The starting design was a 126-residue nanobody set against a lipoate--protein ligase from Pseudomonadota, possibly a single domain of that enzyme. It met the target through all three CDR loops and part of its framework. Every structure and binding outcome described here was predicted computationally, not measured.

Target sequence: MPEILITEKPPGGKLFRVKLRLEGGRIARLRVEGDFFIHPEEALEAIEAVFLGGPATKRAVGEMLDSAVQSHPAQWFGITPDDLKAAIEKGIQEAGHGE

Starting nanobody sequence: QVQLVESGGGPVEAGGSLRLSCAASGRTFDIAFMAWFRQAPGKEREFLSVLHVKDGESSIADSVKGRFTMSRDPAKITVYLQMNGLKPEDTAVYYCAAINGRGSYGRTFSSKNTDWGQGTQVTVSS

The predicted pose of the binder on its target:
Amino acid sequence: MPEILITEKPPGGKLFRVKLRLEGGRIARLRVEGDFFIHPEEALEAIEAVFLGGPATKRAVGEMLDSAVQSHPAQWFGITPDDLKAAIEKGIQEAGHGE
Amino acid sequence: QVQLVESGGGPVEAGGSLRLSCAASGRTFDIAFMAWFRQAPGKEREFLSVLHVKDGESSIADSVKGRFTMSRDPAKITVYLQMNGLKPEDTAVYYCAAINGRGSYGRTFSSKNTDWGQGTQVTVSS
Repeated sequence: MPEILITEKPPGGKLFRVKLRLEGGRIARLRVEGDFFIHPEEALEAIEAVFLGGPATKRAVGEMLDSAVQSHPAQWFGITPDDLKAAIEKGIQEAGHGE
Repeated sequence: QVQLVESGGGPVEAGGSLRLSCAASGRTFDIAFMAWFRQAPGKEREFLSVLHVKDGESSIADSVKGRFTMSRDPAKITVYLQMNGLKPEDTAVYYCAAINGRGSYGRTFSSKNTDWGQGTQVTVSS
């Protein structure tokens, strides 16, 4: 089962990576790393967890991320929720899912 | 280890201003972020601001935006919190934090990666 690594540096943002593993068209693991600050720490953990077992499609990712961000208010510094969404979508595209 | 020394606290009248300083020393090479928090008696610690050490950019919590600003001395690992328009509800112990960017795989903020100062008391009278 391949792990996909997406590395991005958004305009005006900081370098970050998404580590993504898919199984059977579903997200089996997602982890976000990089030169950013998200507070409280629990918010990032909840955001990463929202994807587990979910469909690996652009639509599903957008809905899951938007819901998690709404439910877990946090300070975002260095990257934005939109930056994260775009990176996850890119990882799904590279895996041949979510077209 | 990083040692953090806060200063600049004290009593102040409502509407007044204070400037807090935090000087970092010791193993400062790996500090990725410096931050300010505060804690009033019986309350949870509250995030106020964070500064990215490498490039000097900062962000301020919405609750104090427009009144508080964070800055640094680029020659040293020293950060400041300028507090204007102080209110009695700003009364708290103010803490400086240094967030180490090394040793934590992929995450820069974690309780395991953070050194804290001893805090400086700010007391705002009406």

Numbering runs sequentially along each chain and follows no antibody scheme. The nanobody's F33 (CDR1), F47 (framework) and V50 (CDR2) gathered around an aromatic patch formed by the target's F37 and F77, while its framework F37 lay against target H39. In CDR2, H52 hydrogen-bonded to target D35, and D55 and E57 formed salt bridges with target K14. CDR3 ran along the target strand ending at G34 and reached a helix bearing E41 and E48. Each variant was compared with the parent sequence, meaning the best design up to that point.

The CDR2 substitutions D55S and S58G together gave a predicted loss in binding. Serine 55 only grazed target K14, with which the aspartate had formed a salt bridge. Position 58 had little contact either way, but the neighbouring S59 left target F77. The missing charge pair was a plausible cause, although glycine may also have loosened the backbone.

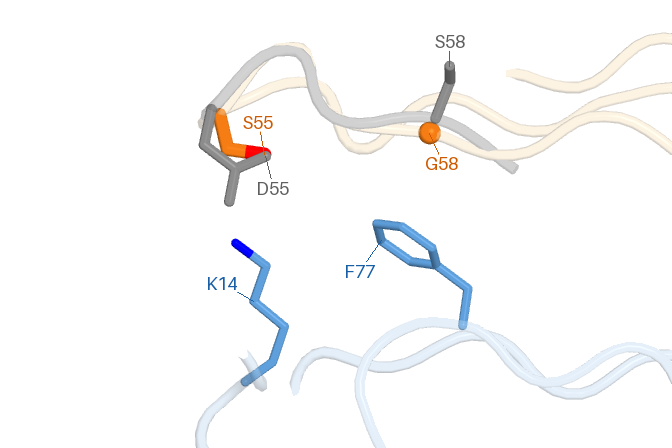
D55S and S58G near target K14 and F77, with old side chains in gray, new ones in orange and target residues in blue. These views use one predicted model apiece and draw its polar contacts as dashes; only those that persist from model to model count as bonds in the text.

A variant carrying V50A and S58E was predicted to bind far worse, and it could not be placed reliably on the target. V50 had rested against target F37 and F77. Alanine may have left a hollow beneath these rings, and glutamate brought a charge near F77, but the two effects could not be separated.

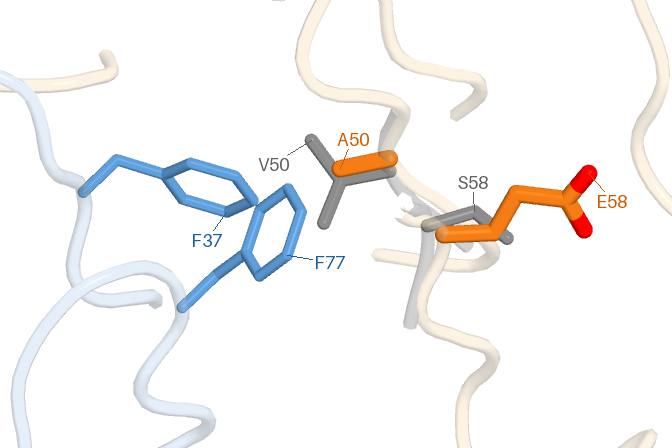
V50A and S58E with target F37 and F77.

Combining F33V, V50L and G106R was predicted to diminish binding. F33 had spanned target D35, F36, F37 and F77, whereas valine reached only F37. Leucine 50 kept the aromatic contacts. Arginine 106 found target L44 and a salt bridge with E48, but the glycine's backbone hydrogen bond to target G34 disappeared and the nanobody shifted. The new ion pair apparently did not repay these losses.

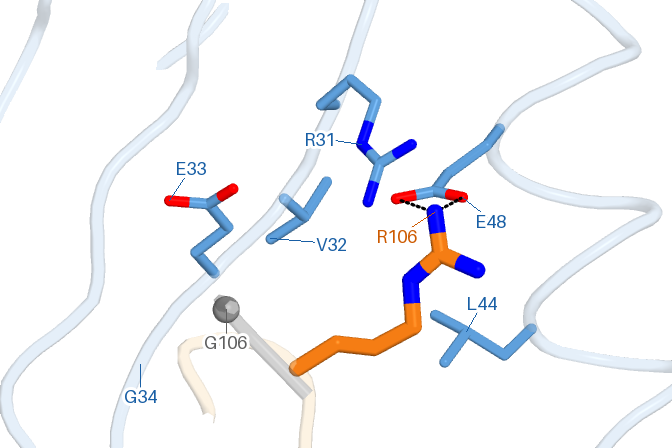
G106R with target R31 to G34, L44 and E48.

The CDR3 substitutions F109S, S110T and S111K produced a predicted gain, and this variant became the parent sequence. F109 had lain against target F37, H39 and E41, and the smaller serine instead hydrogen-bonded to E41. The two original serines had scarcely met the target. Now T110 touched target F37 and bonded to E41 through its backbone, while K111 formed a salt bridge with target E42. As a group, polar and basic residues seemed better suited to this acidic helix.

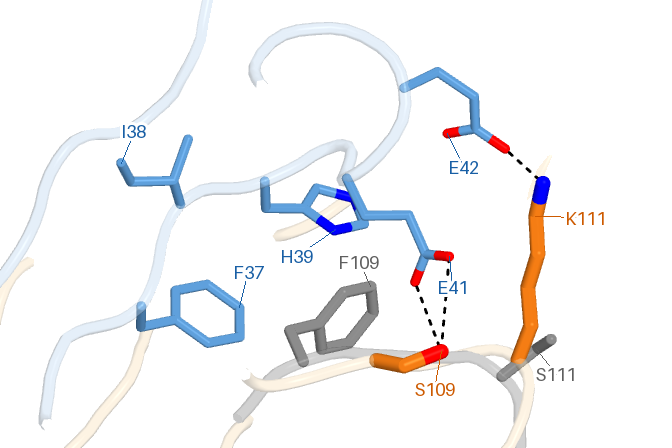
F109S and S111K with target F37, H39, E41 and E42.

With F33S, G106S and K111N, the predicted loss was large, and no dependable binding arrangement emerged. The variant removed the ring that met the target's aromatic patch, the glycine beside target G34 and the charge paired with target E42. Any of these could have contributed.

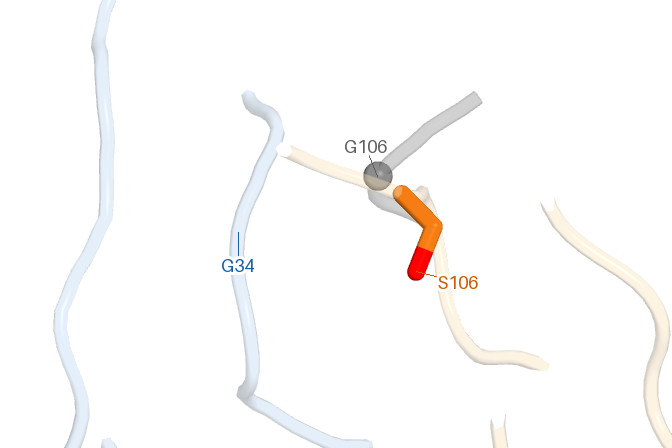
G106S beside target G34.

K54A left predicted binding essentially unchanged and was not carried forward. Neither lysine nor alanine at this CDR2 position made lasting contact with the target, which probably explained the tolerance.

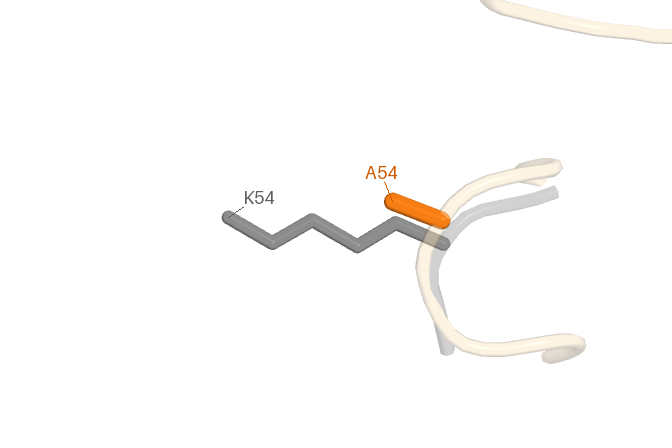
K54A, with no target residue close enough to be drawn.

The pair H52K and T110S was inferior by the score. Lysine 52 stayed against target K14, D35 and F77 and turned the hydrogen bond with D35 into a salt bridge, but it also placed a positive charge beside K14. Serine 110 gave up the threonine's contact with target F37 and its backbone bond to E41. Either change might have outweighed the added salt bridge.

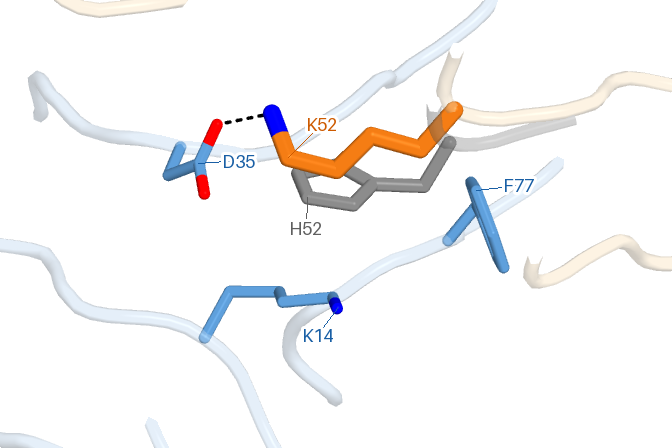
H52K among target K14, D35 and F77.

I99Y, in CDR3, made little difference to predicted binding, so the parent sequence stood. Tyrosine leaned on target F37 as isoleucine had, while the nanobody's T110 and K111 lost interactions with target E41. The larger ring reached no new partner.

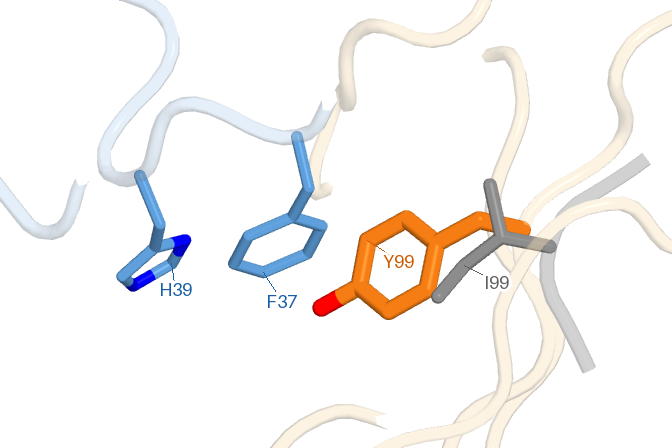
I99Y near target F37 and H39.

The Y105H variant was predicted to bind about as well as the parent sequence and was not retained. The tyrosine had only brushed target E33. With histidine, the backbone at this CDR3 position hydrogen-bonded to target R31, and T110 added a bond to target E41, with no evident benefit.

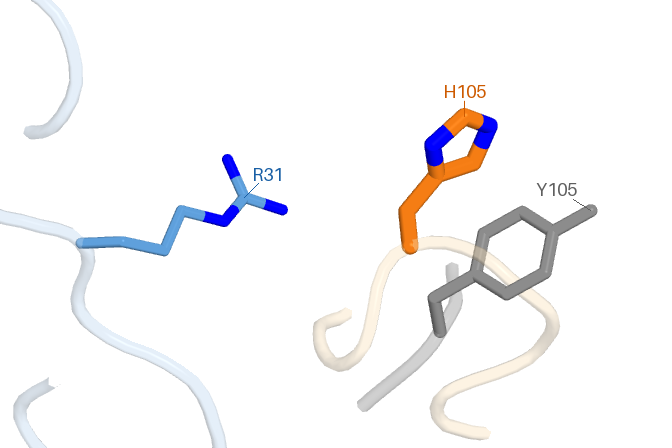
Y105H beside target R31.

H52R with R107W was predicted to diminish binding sharply. Arginine 52 lost the hydrogen bond to target D35 and sat near the like charge of K14. R107 had touched target L44, bonded to the backbone of V32 and paired with E48, whereas tryptophan lay against target E3 and K19 in a displaced complex. The bond between G106 and target G34 also broke, suggesting that CDR3 had lost its usual seat.

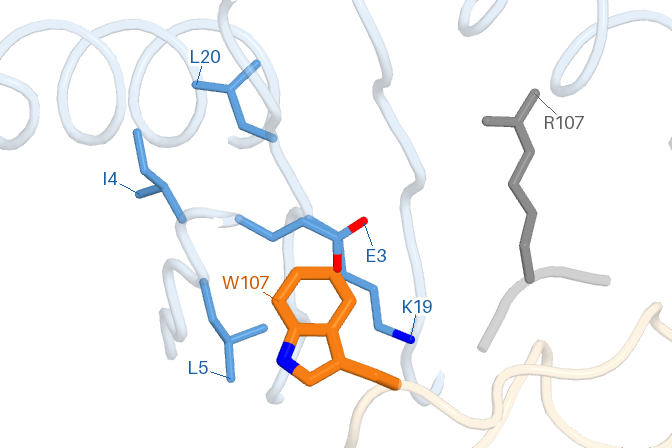
R107W, with the old binder laid onto the new pose, near target E3, I4, L5, K19 and L20.

F33L alone brought a large predicted loss. Phenylalanine had contacted target F36, F37 and F77, but leucine kept only F37, and the hydrogen bond from H52 moved to the backbone of target D35. Hydrophobicity was therefore not enough at position 33. The broad, flat ring was probably needed to reach several target aromatics at once.

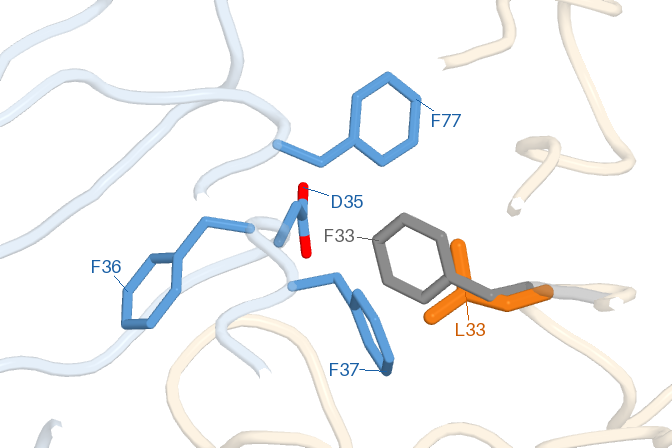
F33L with target D35, F36, F37 and F77.

A variant with H52R, S59W and S109H was predicted to bind worse. Arginine 52 formed a salt bridge with target D35 but again approached K14. Tryptophan 59 spread over target K14, F37 and F77, where serine had touched only F77, and histidine 109 lost the hydrogen bond to target E41. The nanobody shifted, with F33 and V50 both leaving target F77. The added bulk may have displaced the existing hydrophobic core.

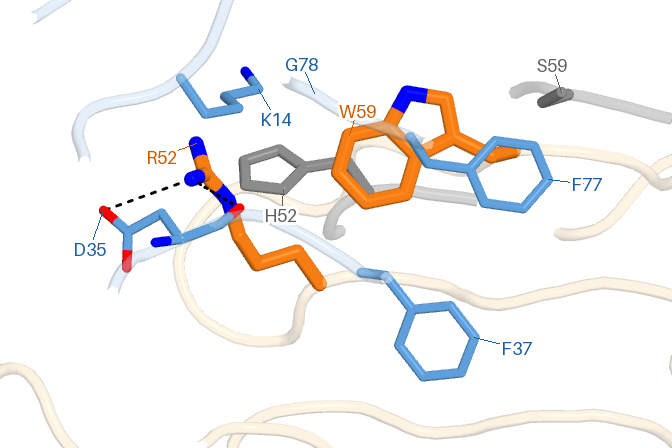
H52R and S59W near target K14, D35, F37 and F77.

H52S and T108P together were predicted to boost binding, and both entered the parent sequence. Serine 52 hydrogen-bonded to target K14 in place of D35 and kept contact with F77, although E57 lost its salt bridge to K14. Proline 108 rested on target F36, where threonine had touched F37. F33 also reached target D35, and Y105 bonded to target R31 and E45. A small, neutral residue may have fitted better between K14 and D35, or proline may have steadied CDR3.

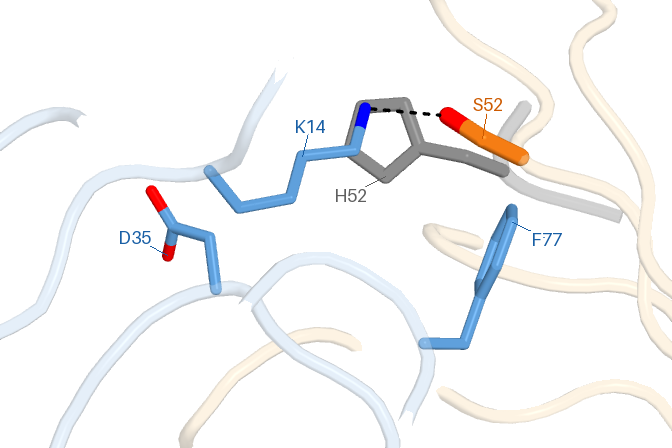
H52S among target K14, D35 and F77.

For Y105R the prediction was roughly unchanged, and tyrosine was kept. Arginine replaced hydrogen bonds to target R31 and E45 with salt bridges to E45 and E48, while lying close to the positive R31. Attraction and repulsion may have cancelled.

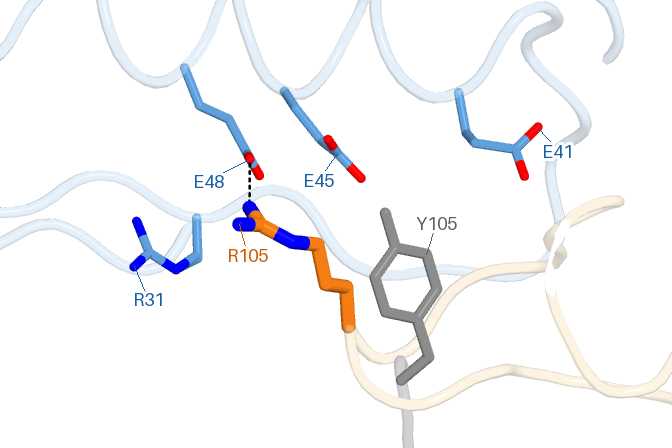
Y105R with target R31, E41, E45 and E48.

The combination of D55G, E57Y and Y105W was far inferior by the score. Glycine 55 forfeited the salt bridge to target K14. Tyrosine 57 made new contacts with target K14, F77 and G78, and tryptophan 105 left R31 and E45 for target L15, R17, E33 and G34. The complex shifted, pulling F33 off target F77 and F47 off target F37 and H39. The new contacts seemed a poor exchange for these central ones.

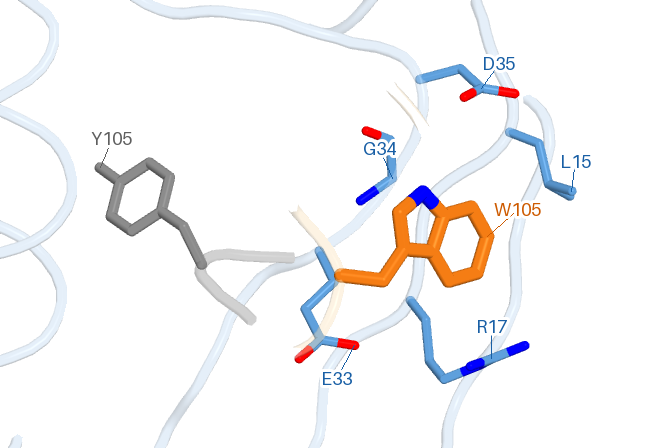
Y105W, with the old binder laid onto the new pose, near target L15, R17, E33, G34 and D35.

N100G was predicted to bind better and joined the parent sequence. Neither residue at this CDR3 position touched the target consistently, so direct contacts did not explain the gain. Glycine may have allowed the loop a more favorable backbone conformation.

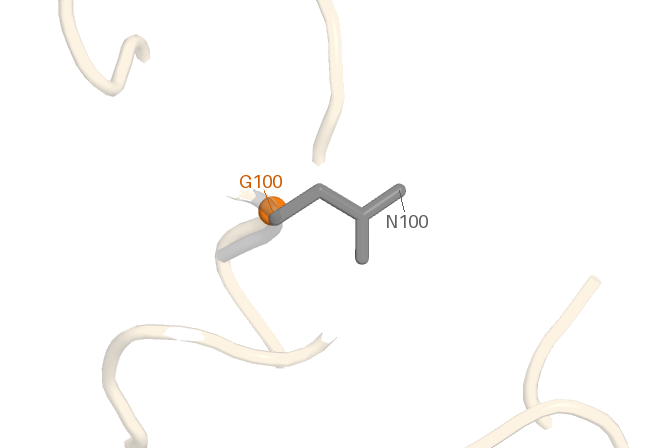
N100G, with no target residue close enough to be drawn.

Introducing V50W, R102E and R107I led to a large predicted loss and left the nanobody's position uncertain. In the parent sequence, R102 lay against target G34 and formed a salt bridge with D35, a residue that glutamate would be expected to repel. Isoleucine 107 could not pair with target E48, and tryptophan 50 may have crowded target F37 and F77. No single cause could be assigned.

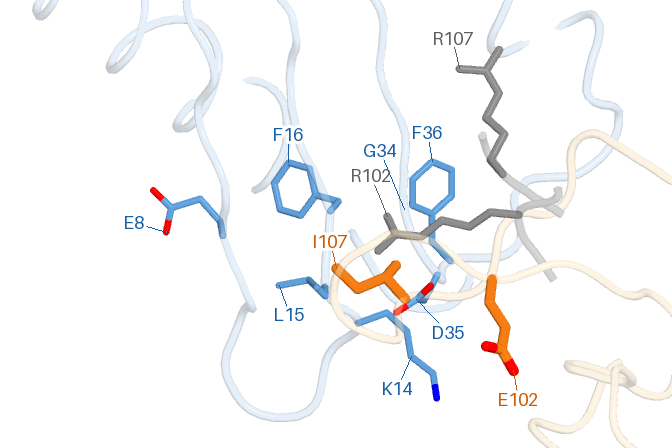
R107I and R102E, with the variant laid onto the earlier design's pose, near target K14, L15, F16, G34, D35 and F36.

The single substitution G106H was predicted to bind much worse. Its backbone hydrogen bond to target G34 survived, but R102 lost both target G34 and D35, and Y105 moved from target R31 toward T7, L15 and R17. A side chain at 106 apparently rearranged the surrounding loop, consistent with the predicted losses of the variants that had carried arginine or serine there.

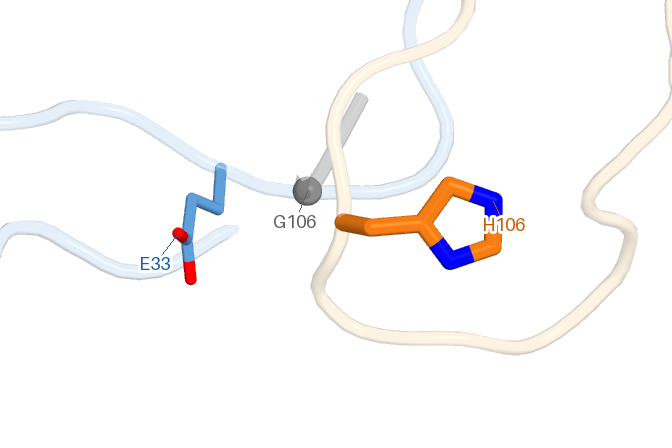
G106H beside target E33.

Together, F33L, V50I and R102Y were predicted to diminish binding greatly. Leucine 33 held target F37 and F77 but lost D35 and F36, while isoleucine 50 kept the valine's partners. Tyrosine 102 touched target D35 without the salt bridge. F33L had already been costly alone and may have accounted for much of this result.

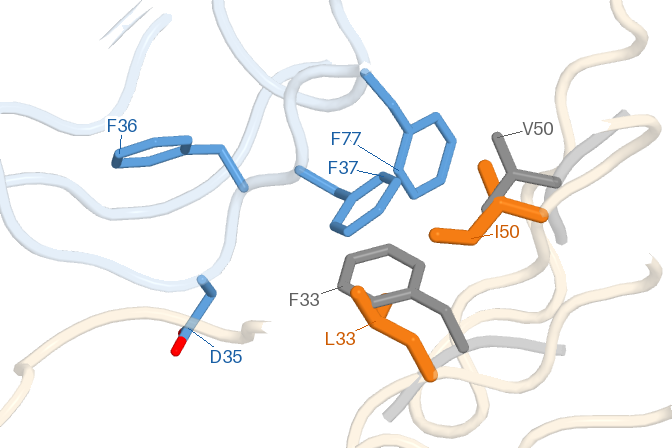
F33L and V50I with target D35, F36, F37 and F77.

The best design overall carried H52S, N100G, T108P, F109S, S110T and S111K. It was predicted to bind far better than the starting nanobody, and its interface was modelled with confidence.

Final nanobody sequence: QVQLVESGGGPVEAGGSLRLSCAASGRTFDIAFMAWFRQAPGKEREFLSVLSVKDGESSIADSVKGRFTMSRDPAKITVYLQMNGLKPEDTAVYYCAAIGGRGSYGRPSTKKNTDWGQGTQVTVSS

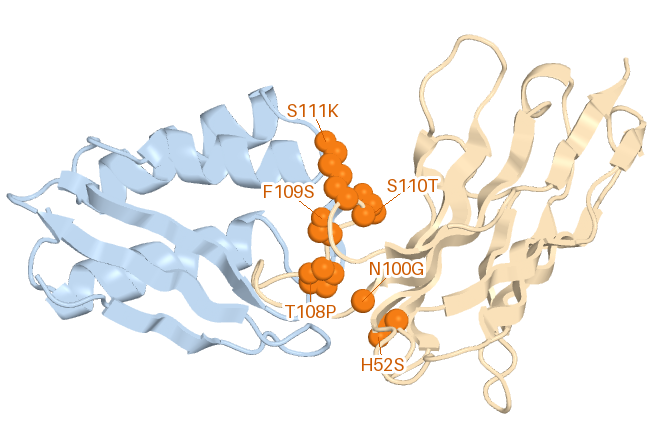
The whole final complex, with the target in pale blue, the nanobody in pale orange and side chains that differ from the start as orange spheres.

For this target, the predictions favored a closely fitted hydrophobic core over its F36, F37 and F77, provided by the nanobody's F33, F47, V50 and I99. The clearest requirements came from single substitutions: phenylalanine rather than leucine at 33, glycine rather than histidine at 106 against the target's strand, and glycine rather than asparagine at 100, just off the interface.

Around that core, the predictions favored complementary charges, with the nanobody's D55 facing target K14, R102 facing D35, R107 facing E48 and K111 facing E42. They also favored a small, neutral serine at 52, proline at 108 against target F36, serine at 109 for target E41 and threonine at 110 against target F37. These preferences were less certain because the residues changed only in combinations. Position 54 tolerated alanine, 99 tolerated tyrosine, and 105 accepted histidine or arginine. The changes to avoid were shrinking the ring at 33, adding a side chain at 106 and, more tentatively, removing the paired charges, placing a positive residue at 52 beside target K14, or adding bulk that pushed the core off the target's aromatic patch.